# Fitting a helical minibinder to an archaeal peroxiredoxin

The surface this binder covers, on a thioredoxin-dependent peroxiredoxin from Archaea, centres on a helix with exposed proline, threonine and isoleucine side chains. Charged residues lie farther along that helix, and a methionine and a lysine-bearing loop sit nearby. The binder, 70 residues long, lays two helices across this surface.

Target sequence: MQATTSIQTGTRAPEFTSLLTTGDVVKLEDYKGKKVVLYFYPKDDTPGCTIEACGLRDQYAKIRELGAEVLGVSVDNVVSHQHFTQKFNLPFQLVADSDKSITRAYGVLNEKSNMARRVTFIIDEKGIVEKVFDPVKADAHTQQVIDALSQ

Starting binder: SPPKKERIRRAKRQYEKFQIRFDIAMEILEELKKNGKNPEEVKRLKKELNAIEFEAEVLYMEVEEAIKQQ

The predicted pose of the binder on its target:
Amino acid sequence: MQATTSIQTGTRAPEFTSLLTTGDVVKLEDYKGKKVVLYFYPKDDTPGCTIEACGLRDQYAKIRELGAEVLGVSVDNVVSHQHFTQKFNLPFQLVADSDKSITRAYGVLNEKSNMARRVTFIIDEKGIVEKVFDPVKADAHTQQVIDALSQ
Amino acid sequence: SPPKKERIRRAKRQYEKFQIRFDIAMEILEELKKNGKNPEEVKRLKKELNAIEFEAEVLYMEVEEAIKQQ
């Protein structure tokens, strides 16, 4: 039986500080004033994660027009994120949650695999969780995001 | 046990085969999208990629479960 996240709509998104694909430090609060598509995925450069990332890439201009930024979170390190980004020309940043603190705070750690489950949060301009997609199927993800942002 | 280790090795080899198939199909799909042609073939490749992804995910979870039970 698969556990679901306890994070609910209307609650404040857990804050974090971590490293981006660029090596720069990121805080969730840096995105106040803009919606954030915060999507968790298990592992860089695997079939499902590639389908999901490329789908978002192909619609990234539309996501930005709808007032949102995209951040992908996995337990992979910065170097892995750089390779994944370069291989598929991803235009958005990935967050290196190597210590799993973000994944755990959002309640999406798969305890059997020690990786993030495929779950997406849409966080509004004030840092409040607006939508939760749990679980996400990789091939349906991008349309779910577009639909939610278009409301 | 030795049978569990052999099962893990077989599953890893099969996963690698699915990954190679995925990479090939993905390269073809990316090229077709650049050309803006053959929408029926794009649809077929997306379906094939999803099928490969499903099988690879099943194998990945089986390997992870077997490792945790050691």
């Amino acid at each position: 039986m698969q556990a679901t996240t306890s994070i609910q709509t209307g609650t404040r998104a857990p804050e974090f500080t971590s490293l981006l694909t660029t090596g720069d430090v990121v805080k969730l609060e840096d995105y106040k004033g803009k919606k954030v598509v915060l999507y968790f995925y298990p592992k860089d450069d695997t079939p499902g994660c590639t389908i999901e990332a490329c789908g978002l890439r192909d619609q990234y201009a539309k996501i930005r027009e709808l007032g949102a930024e995209v951040l992908g979170v996995s337990v992979d390190n910065v170097v892995s994120h750089q390779h994944f980004t370069q291989k598929f020309n991803l235009p958005f940043q990935l967050v290196a949650d190597s210590d799993k603190s973000i994944t755990r705070a959002y309640g999406v750690l798969n305890e059997k695999s020690n990786m993030a489950r495929r779950v997406t949060f849409i966080i509004d301009e004030k840092g409040i969780v607006e939508k939760v997609f749990d679980p996400v199927k990789a091939d349906a993800h991008t349309q779910q995001v577009i639909d939610a942002l278009s409301q | 046990s030795p049978p569990k280790k052999e099962r893990i090795r077989r599953a890893k080899r099969q996963y690698e085969k699915f990954q190679i198939r995925f990479d090939i199909a993905m390269e073809i799909l990316e090229e077709l999208k650049k050309n803006g042609k053959n929408p029926e073939e794009v649809k077929r490749l997306k379906k094939e990629l999803n099928a490969i992804e499903f099988e690879a995910e099943v194998l990945y979870m089986e390997v992870e479960e077997a490792i945790k039970q050691q």

The structures and the changes in binding are all computed, with nothing measured at the bench. Each mutant is made from the baseline, the best design so far, and compared with it.

## D23E and M26V

In the binder's first helix, D23 grazes target K87 and M26 rests on target C54. Together, these swaps are predicted to weaken binding and are dropped. The mutant cannot be placed reliably, but a short, branched valine may fail to reach C54.

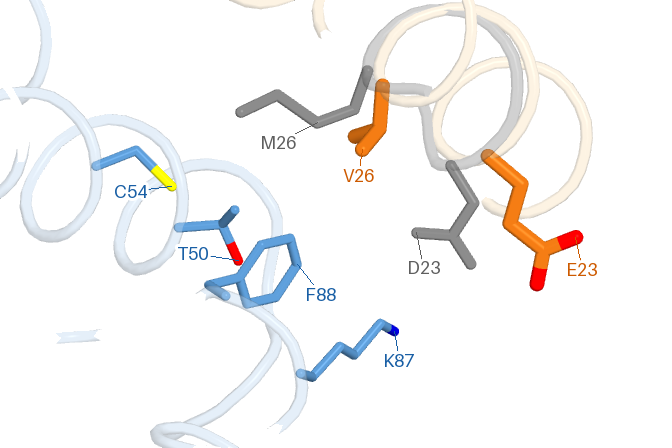
D23E and M26V overlaid on the baseline pose near target T50, C54, K87 and F88, with old side chains gray, new ones orange and target residues blue. Throughout, dashed lines are the polar contacts of just the one model drawn; the text counts only contacts that most of the models share.

## E31R

Binder E31, also in the first helix, makes no lasting target contact. Reversing its charge is predicted to be harmless but brings no gain, so the baseline stands. The arginine finds no partner either, which probably explains the indifference.

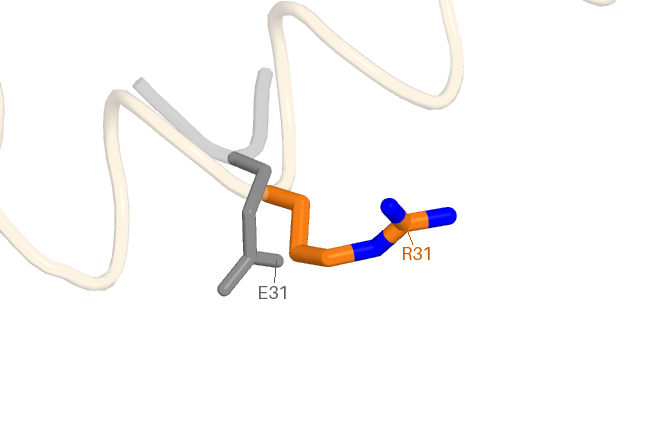
E31R, with no target residue near enough to draw.

## F22W and K68Q

Binder F22 lies against target P47, T50 and I51. K68, in the second helix, leans on target K112 and hydrogen-bonds to the backbone of E111 and K112. The predicted effect is negative, and neither swap is kept. No dependable pose emerges. Tryptophan may fit the patch poorly, though its effect cannot be separated from K68Q.

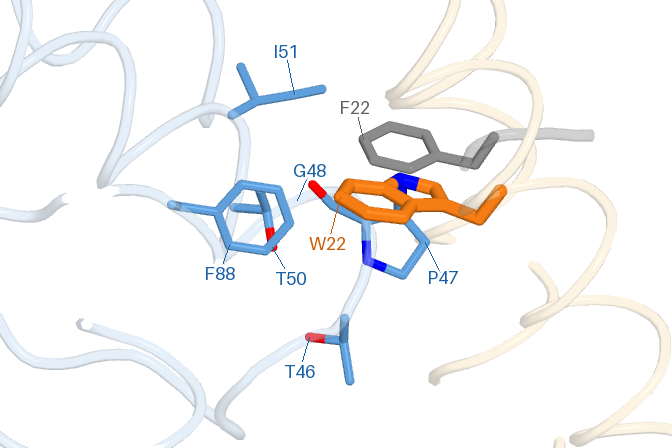
F22W among target T46, P47, G48, T50, I51 and F88.

## F22M and K33I

The same phenylalanine changes along with binder K33, which pairs with target D58 while sitting near the like-charged R57. This mutant is predicted to bind more weakly and is set aside. Its placement is uncertain, but losing either a flat ring or a salt bridge could be costly.

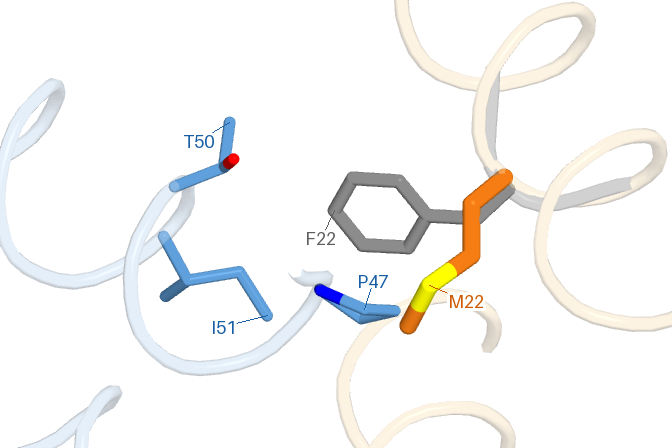
F22M superimposed on the baseline pose beside target P47, T50 and I51.

## E30G, Y60H, M61L and K68R

Binder E30 forms a salt bridge with target R57, Y60 touches target M115, M61 brushes target N110, and K68 holds the target's K112 loop. The combination is predicted to be harmful, leaving the baseline unchanged. The new contacts cannot be read with confidence. Glycine is one suspect, since it removes a charge pair and tends to destabilize helices.

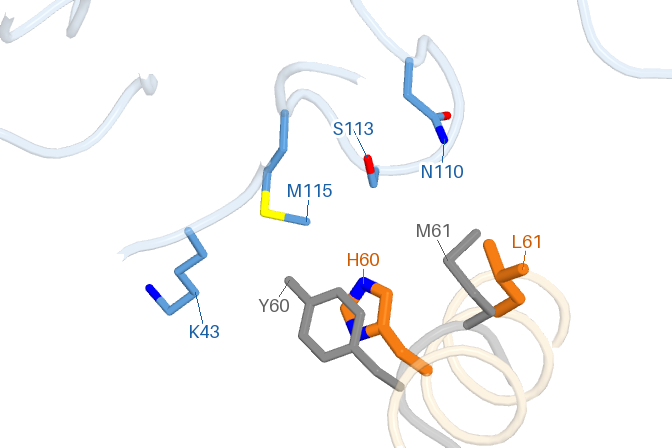
Y60H and M61L overlaid on the baseline pose near target K43, N110, S113 and M115.

## E30D

Here binder E30, the partner of target R57, is shortened by one carbon. Predicted binding is about the same, and glutamate stays. Aspartate preserves the salt bridge, although binder Q19 loses touch with target P47. The pairing appears to tolerate either length of acid.

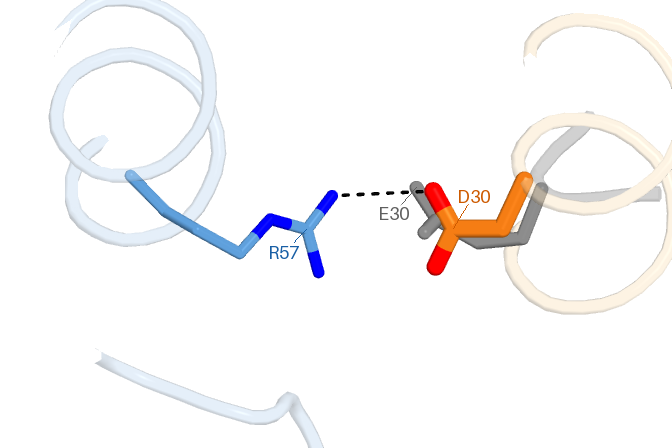
E30D beside target R57.

## K68E

Binder K68, which hydrogen-bonds to the backbone of target E111 and K112, has its charge reversed. The swap is predicted to strengthen binding and enters the baseline. E68 gives up those bonds but still lies against K112, and elsewhere binder E57 gains a salt bridge with target R118. An acid plausibly suits the neighbourhood of a target lysine better than another lysine does.

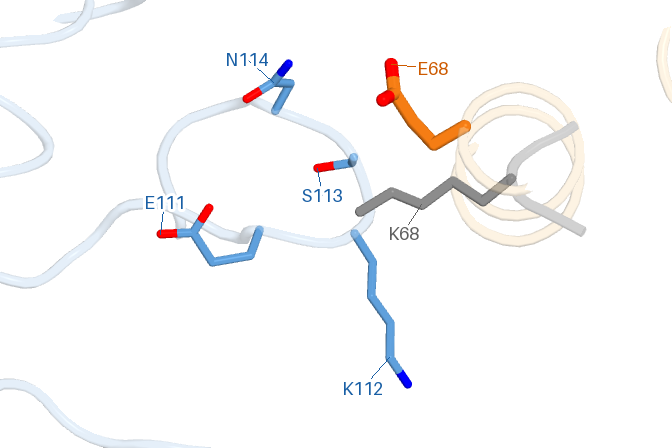
K68E next to target E111, K112, S113 and N114.

## Q19Y and M26F

Along the first helix, Q19 touches target P47 and M26 touches target C54. The predicted effect is positive, and both swaps carry forward. Y19 contacts target D45 and P47 and hydrogen-bonds to D45 and K87, while F26 spreads over target T50, C54 and F88. Binder Y15 also reaches P47, though E30 now sits near the like-charged target D58. The rings probably cover the surface more fully, but neither can be credited alone.

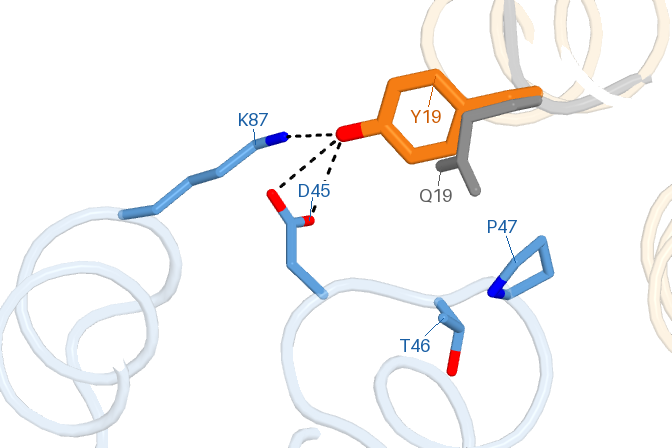
Q19Y with target D45, T46, P47 and K87.

## E53N

From the second helix, E53 lies over target P47, G48 and I51. Asparagine is predicted to be harmless here, without improving on the baseline, and is not adopted. It stays against P47 and I51 and hydrogen-bonds to the G48 backbone, perhaps trading some packing for a polar bond.

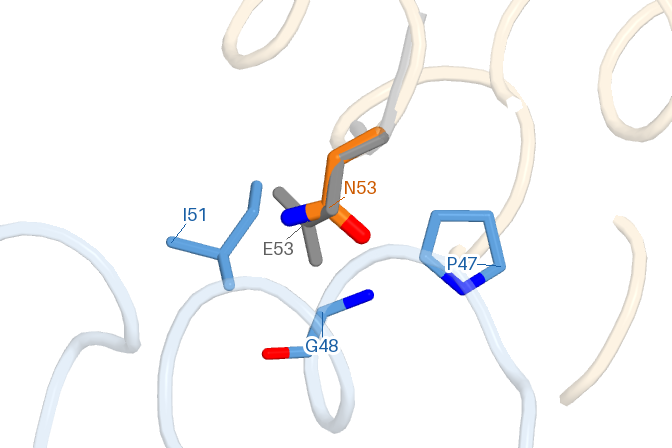
E53N against target P47, G48 and I51.

## F22L, Y60V, M61Y and E68Q

In the current baseline, F22 covers the target's P47 patch, Y60 meets target K43, T46 and M115, and M61 also touches M115. E68 lies along target S113 and N114, hydrogen-bonding to the latter. These swaps are predicted to weaken binding greatly and are discarded. No trustworthy pose results. Shrinking two aromatic side chains may strip away packing, though any of the swaps could contribute.

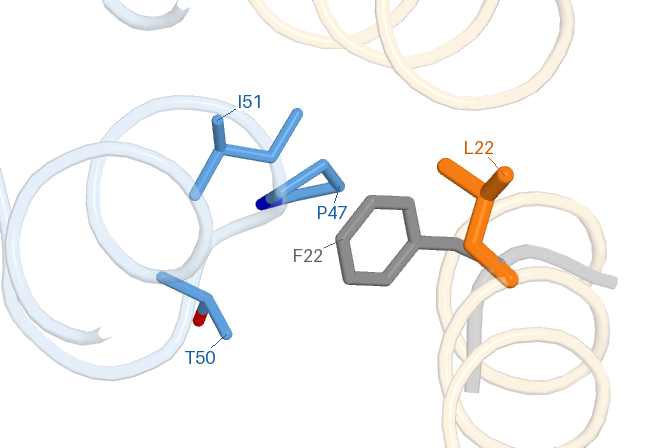
F22L superimposed on the baseline pose near target P47, T50 and I51.

## D23E, A25I, L49V and N50Y

Binder D23 now forms a salt bridge with target K87, while A25 has no regular partner. In the second helix, L49 skims target I51 and N50 hydrogen-bonds to target D139. The set is predicted to be helpful and becomes the baseline.

E23 keeps the bridge, despite approaching the acidic target D45, and I25 stays off the interface. V49 settles against I51, and Y50 gives up the hydrogen bond to lie across I51 and D139. Better burial of I51 is a reasonable explanation, although no swap is isolated.

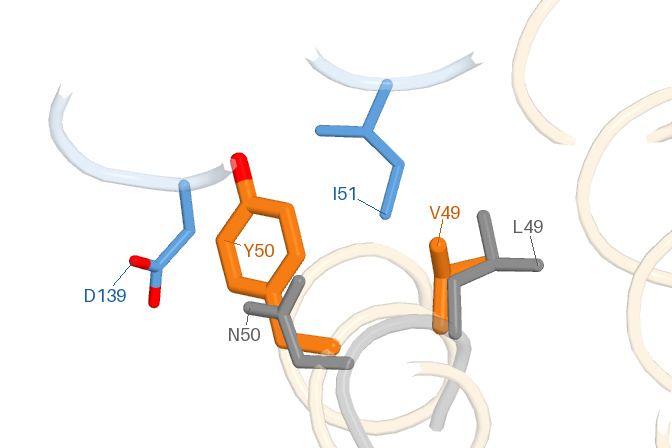
N50Y and L49V beside target I51 and D139.

## F22W and N38D

Binder F22 sits on target P47, T50 and I51, whereas N38 occupies a binder loop with no stable target contact. The predicted effect is negative, so the baseline holds. W22 touches the same residues and D38 gains no partner, so the contacts do not explain the loss. Still, both mutants containing F22W fare worse, hinting that the larger ring fits less well.

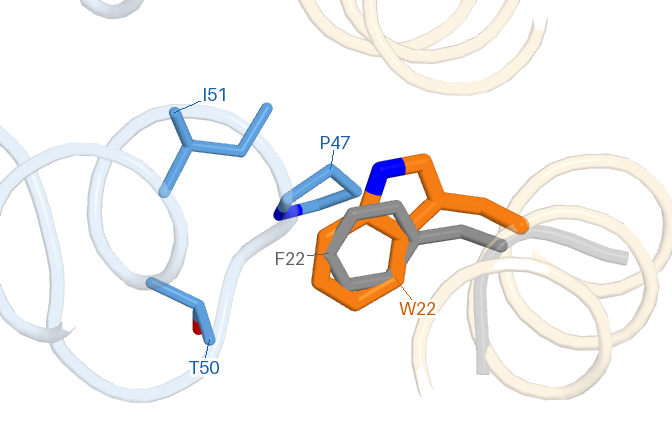
F22W against target P47, T50 and I51.

## I24R and A56M

I24, in the first helix, has no persistent target contact, and A56, in the second, only just reaches target P47. This pair is predicted to be very harmful and is dropped. M56 presses on P47 and the binder shifts. Its Y15 and Y19 leave P47, while F26, V49 and E53 gain contacts with target I51, P47 and G48, respectively. Methionine may act as a wedge where only a small side chain fits, though I24R could share the blame.

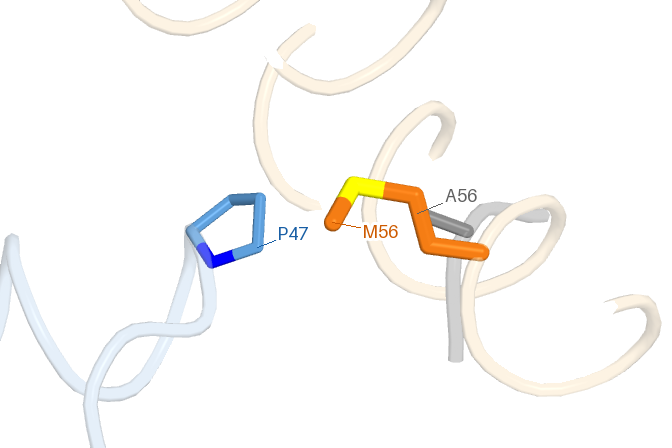
A56M at target P47, with the old binder overlaid on the new pose.

## Y19Q, V58A, M61A and E68R

Binder Y19 hydrogen-bonds to target D45 and K87 and touches P47. V58 is off the interface, M61 meets target M115, and E68 bonds to target N114. Predicted binding weakens sharply, and none of the swaps survives.

Q19 manages only a bond to the D45 backbone, neither alanine engages the target, and R68 touches N114 without a hydrogen bond. Binder Y15, Y60 and E64 lose packing too, suggesting a loosening along both helices.

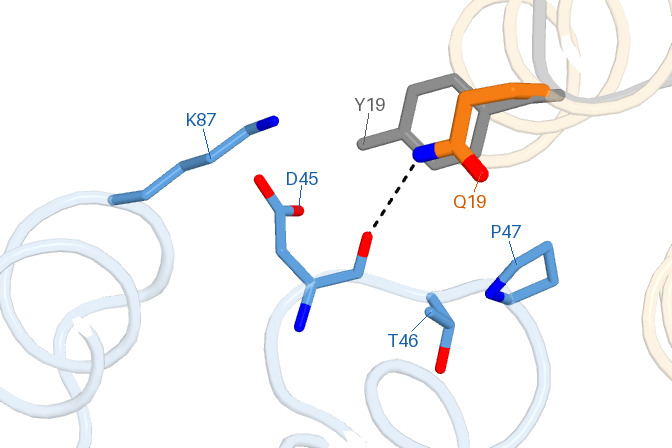
Y19Q near target D45, T46, P47 and K87.

## E53N and E64L

Binder E53 covers target P47, G48 and I51, and E64, farther down the second helix, rests on target M115. The predicted effect is strongly negative, and the baseline is retained. N53 again bonds to the G48 backbone, but L64 leaves M115 and binder E68 loses its bond to target N114. Since E53N alone is neutral on an earlier baseline, E64L is the likelier cause.

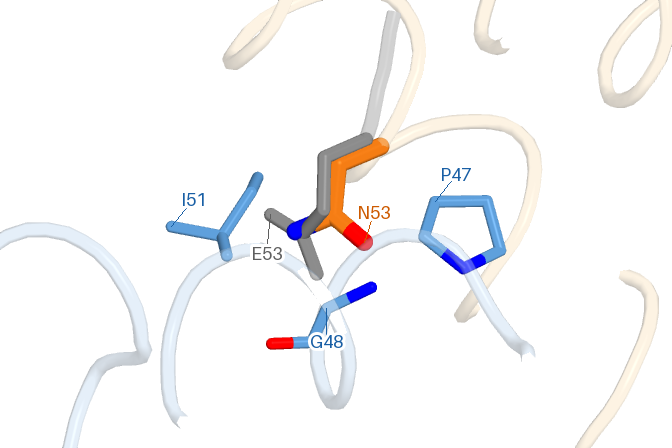
E53N beside target P47, G48 and I51.

## E53N and F54D

The swap at E53, over target P47, G48 and I51, now comes with one at binder F54, which has no steady partner. This pair is predicted to strengthen binding and is kept. N53 makes its bond to the G48 backbone, and D54 just reaches target K137. Replacing an unused hydrophobic ring with an acid near a lysine may help, but that contact is marginal, and the swaps may depend on each other.

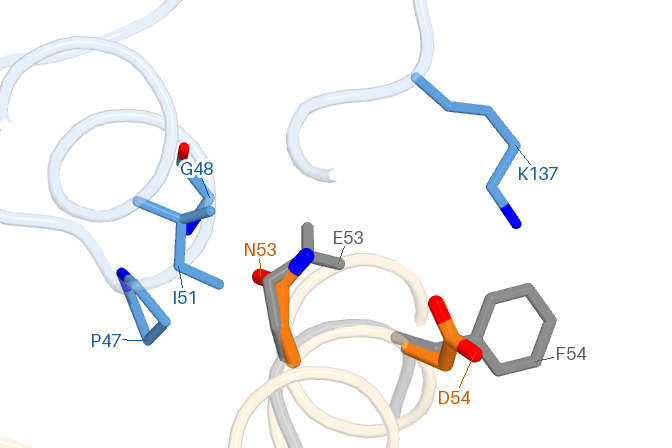
E53N and F54D with target P47, G48, I51 and K137.

## The accumulated swaps

That mutant is the best design of the run, carrying Q19Y, D23E, A25I, M26F, L49V, N50Y, E53N, F54D and K68E. It is predicted to bind far better than the starting design, and its interface is modelled with confidence.

Final binder: SPPKKERIRRAKRQYEKFYIRFEIIFEILEELKKNGKNPEEVKRLKKEVYAINDEAEVLYMEVEEAIEQQ

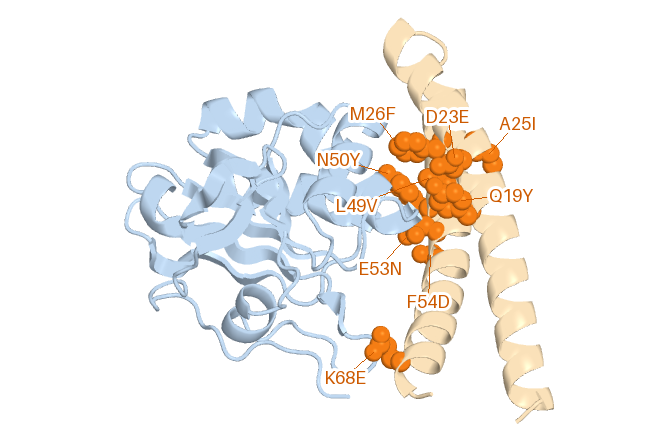
The whole final complex, with the target pale blue, the binder pale orange and side chains that differ from the start as orange spheres.

## What this target wants

The predictions favor aromatic cover over the target helix running from P47 to C54. Binder F22 sits at the centre, with Y15, F26, V49 and Y50 around it, and Y19 adds hydrogen bonds to target D45 and K87. Asparagine at binder position 53 can bond to the target's G48 backbone, though it shows a predicted gain only alongside D54.

Around that core, the predictions favor complementary charges: binder E23 with target K87, E30 with target R57, K33 with target D58, and E57 with target R118. Binder Y60, M61 and E64 gather on target M115, and glutamate is preferred to lysine at position 68, beside target K112 and N114.

The changes to avoid are replacing binder F22, adding bulk at position 56, putting glycine at 30, and disturbing the side chains that meet target M115. Each of these warnings comes from mutants with several swaps, so they are less certain than the predicted preference for glutamate at 68, which is tested alone.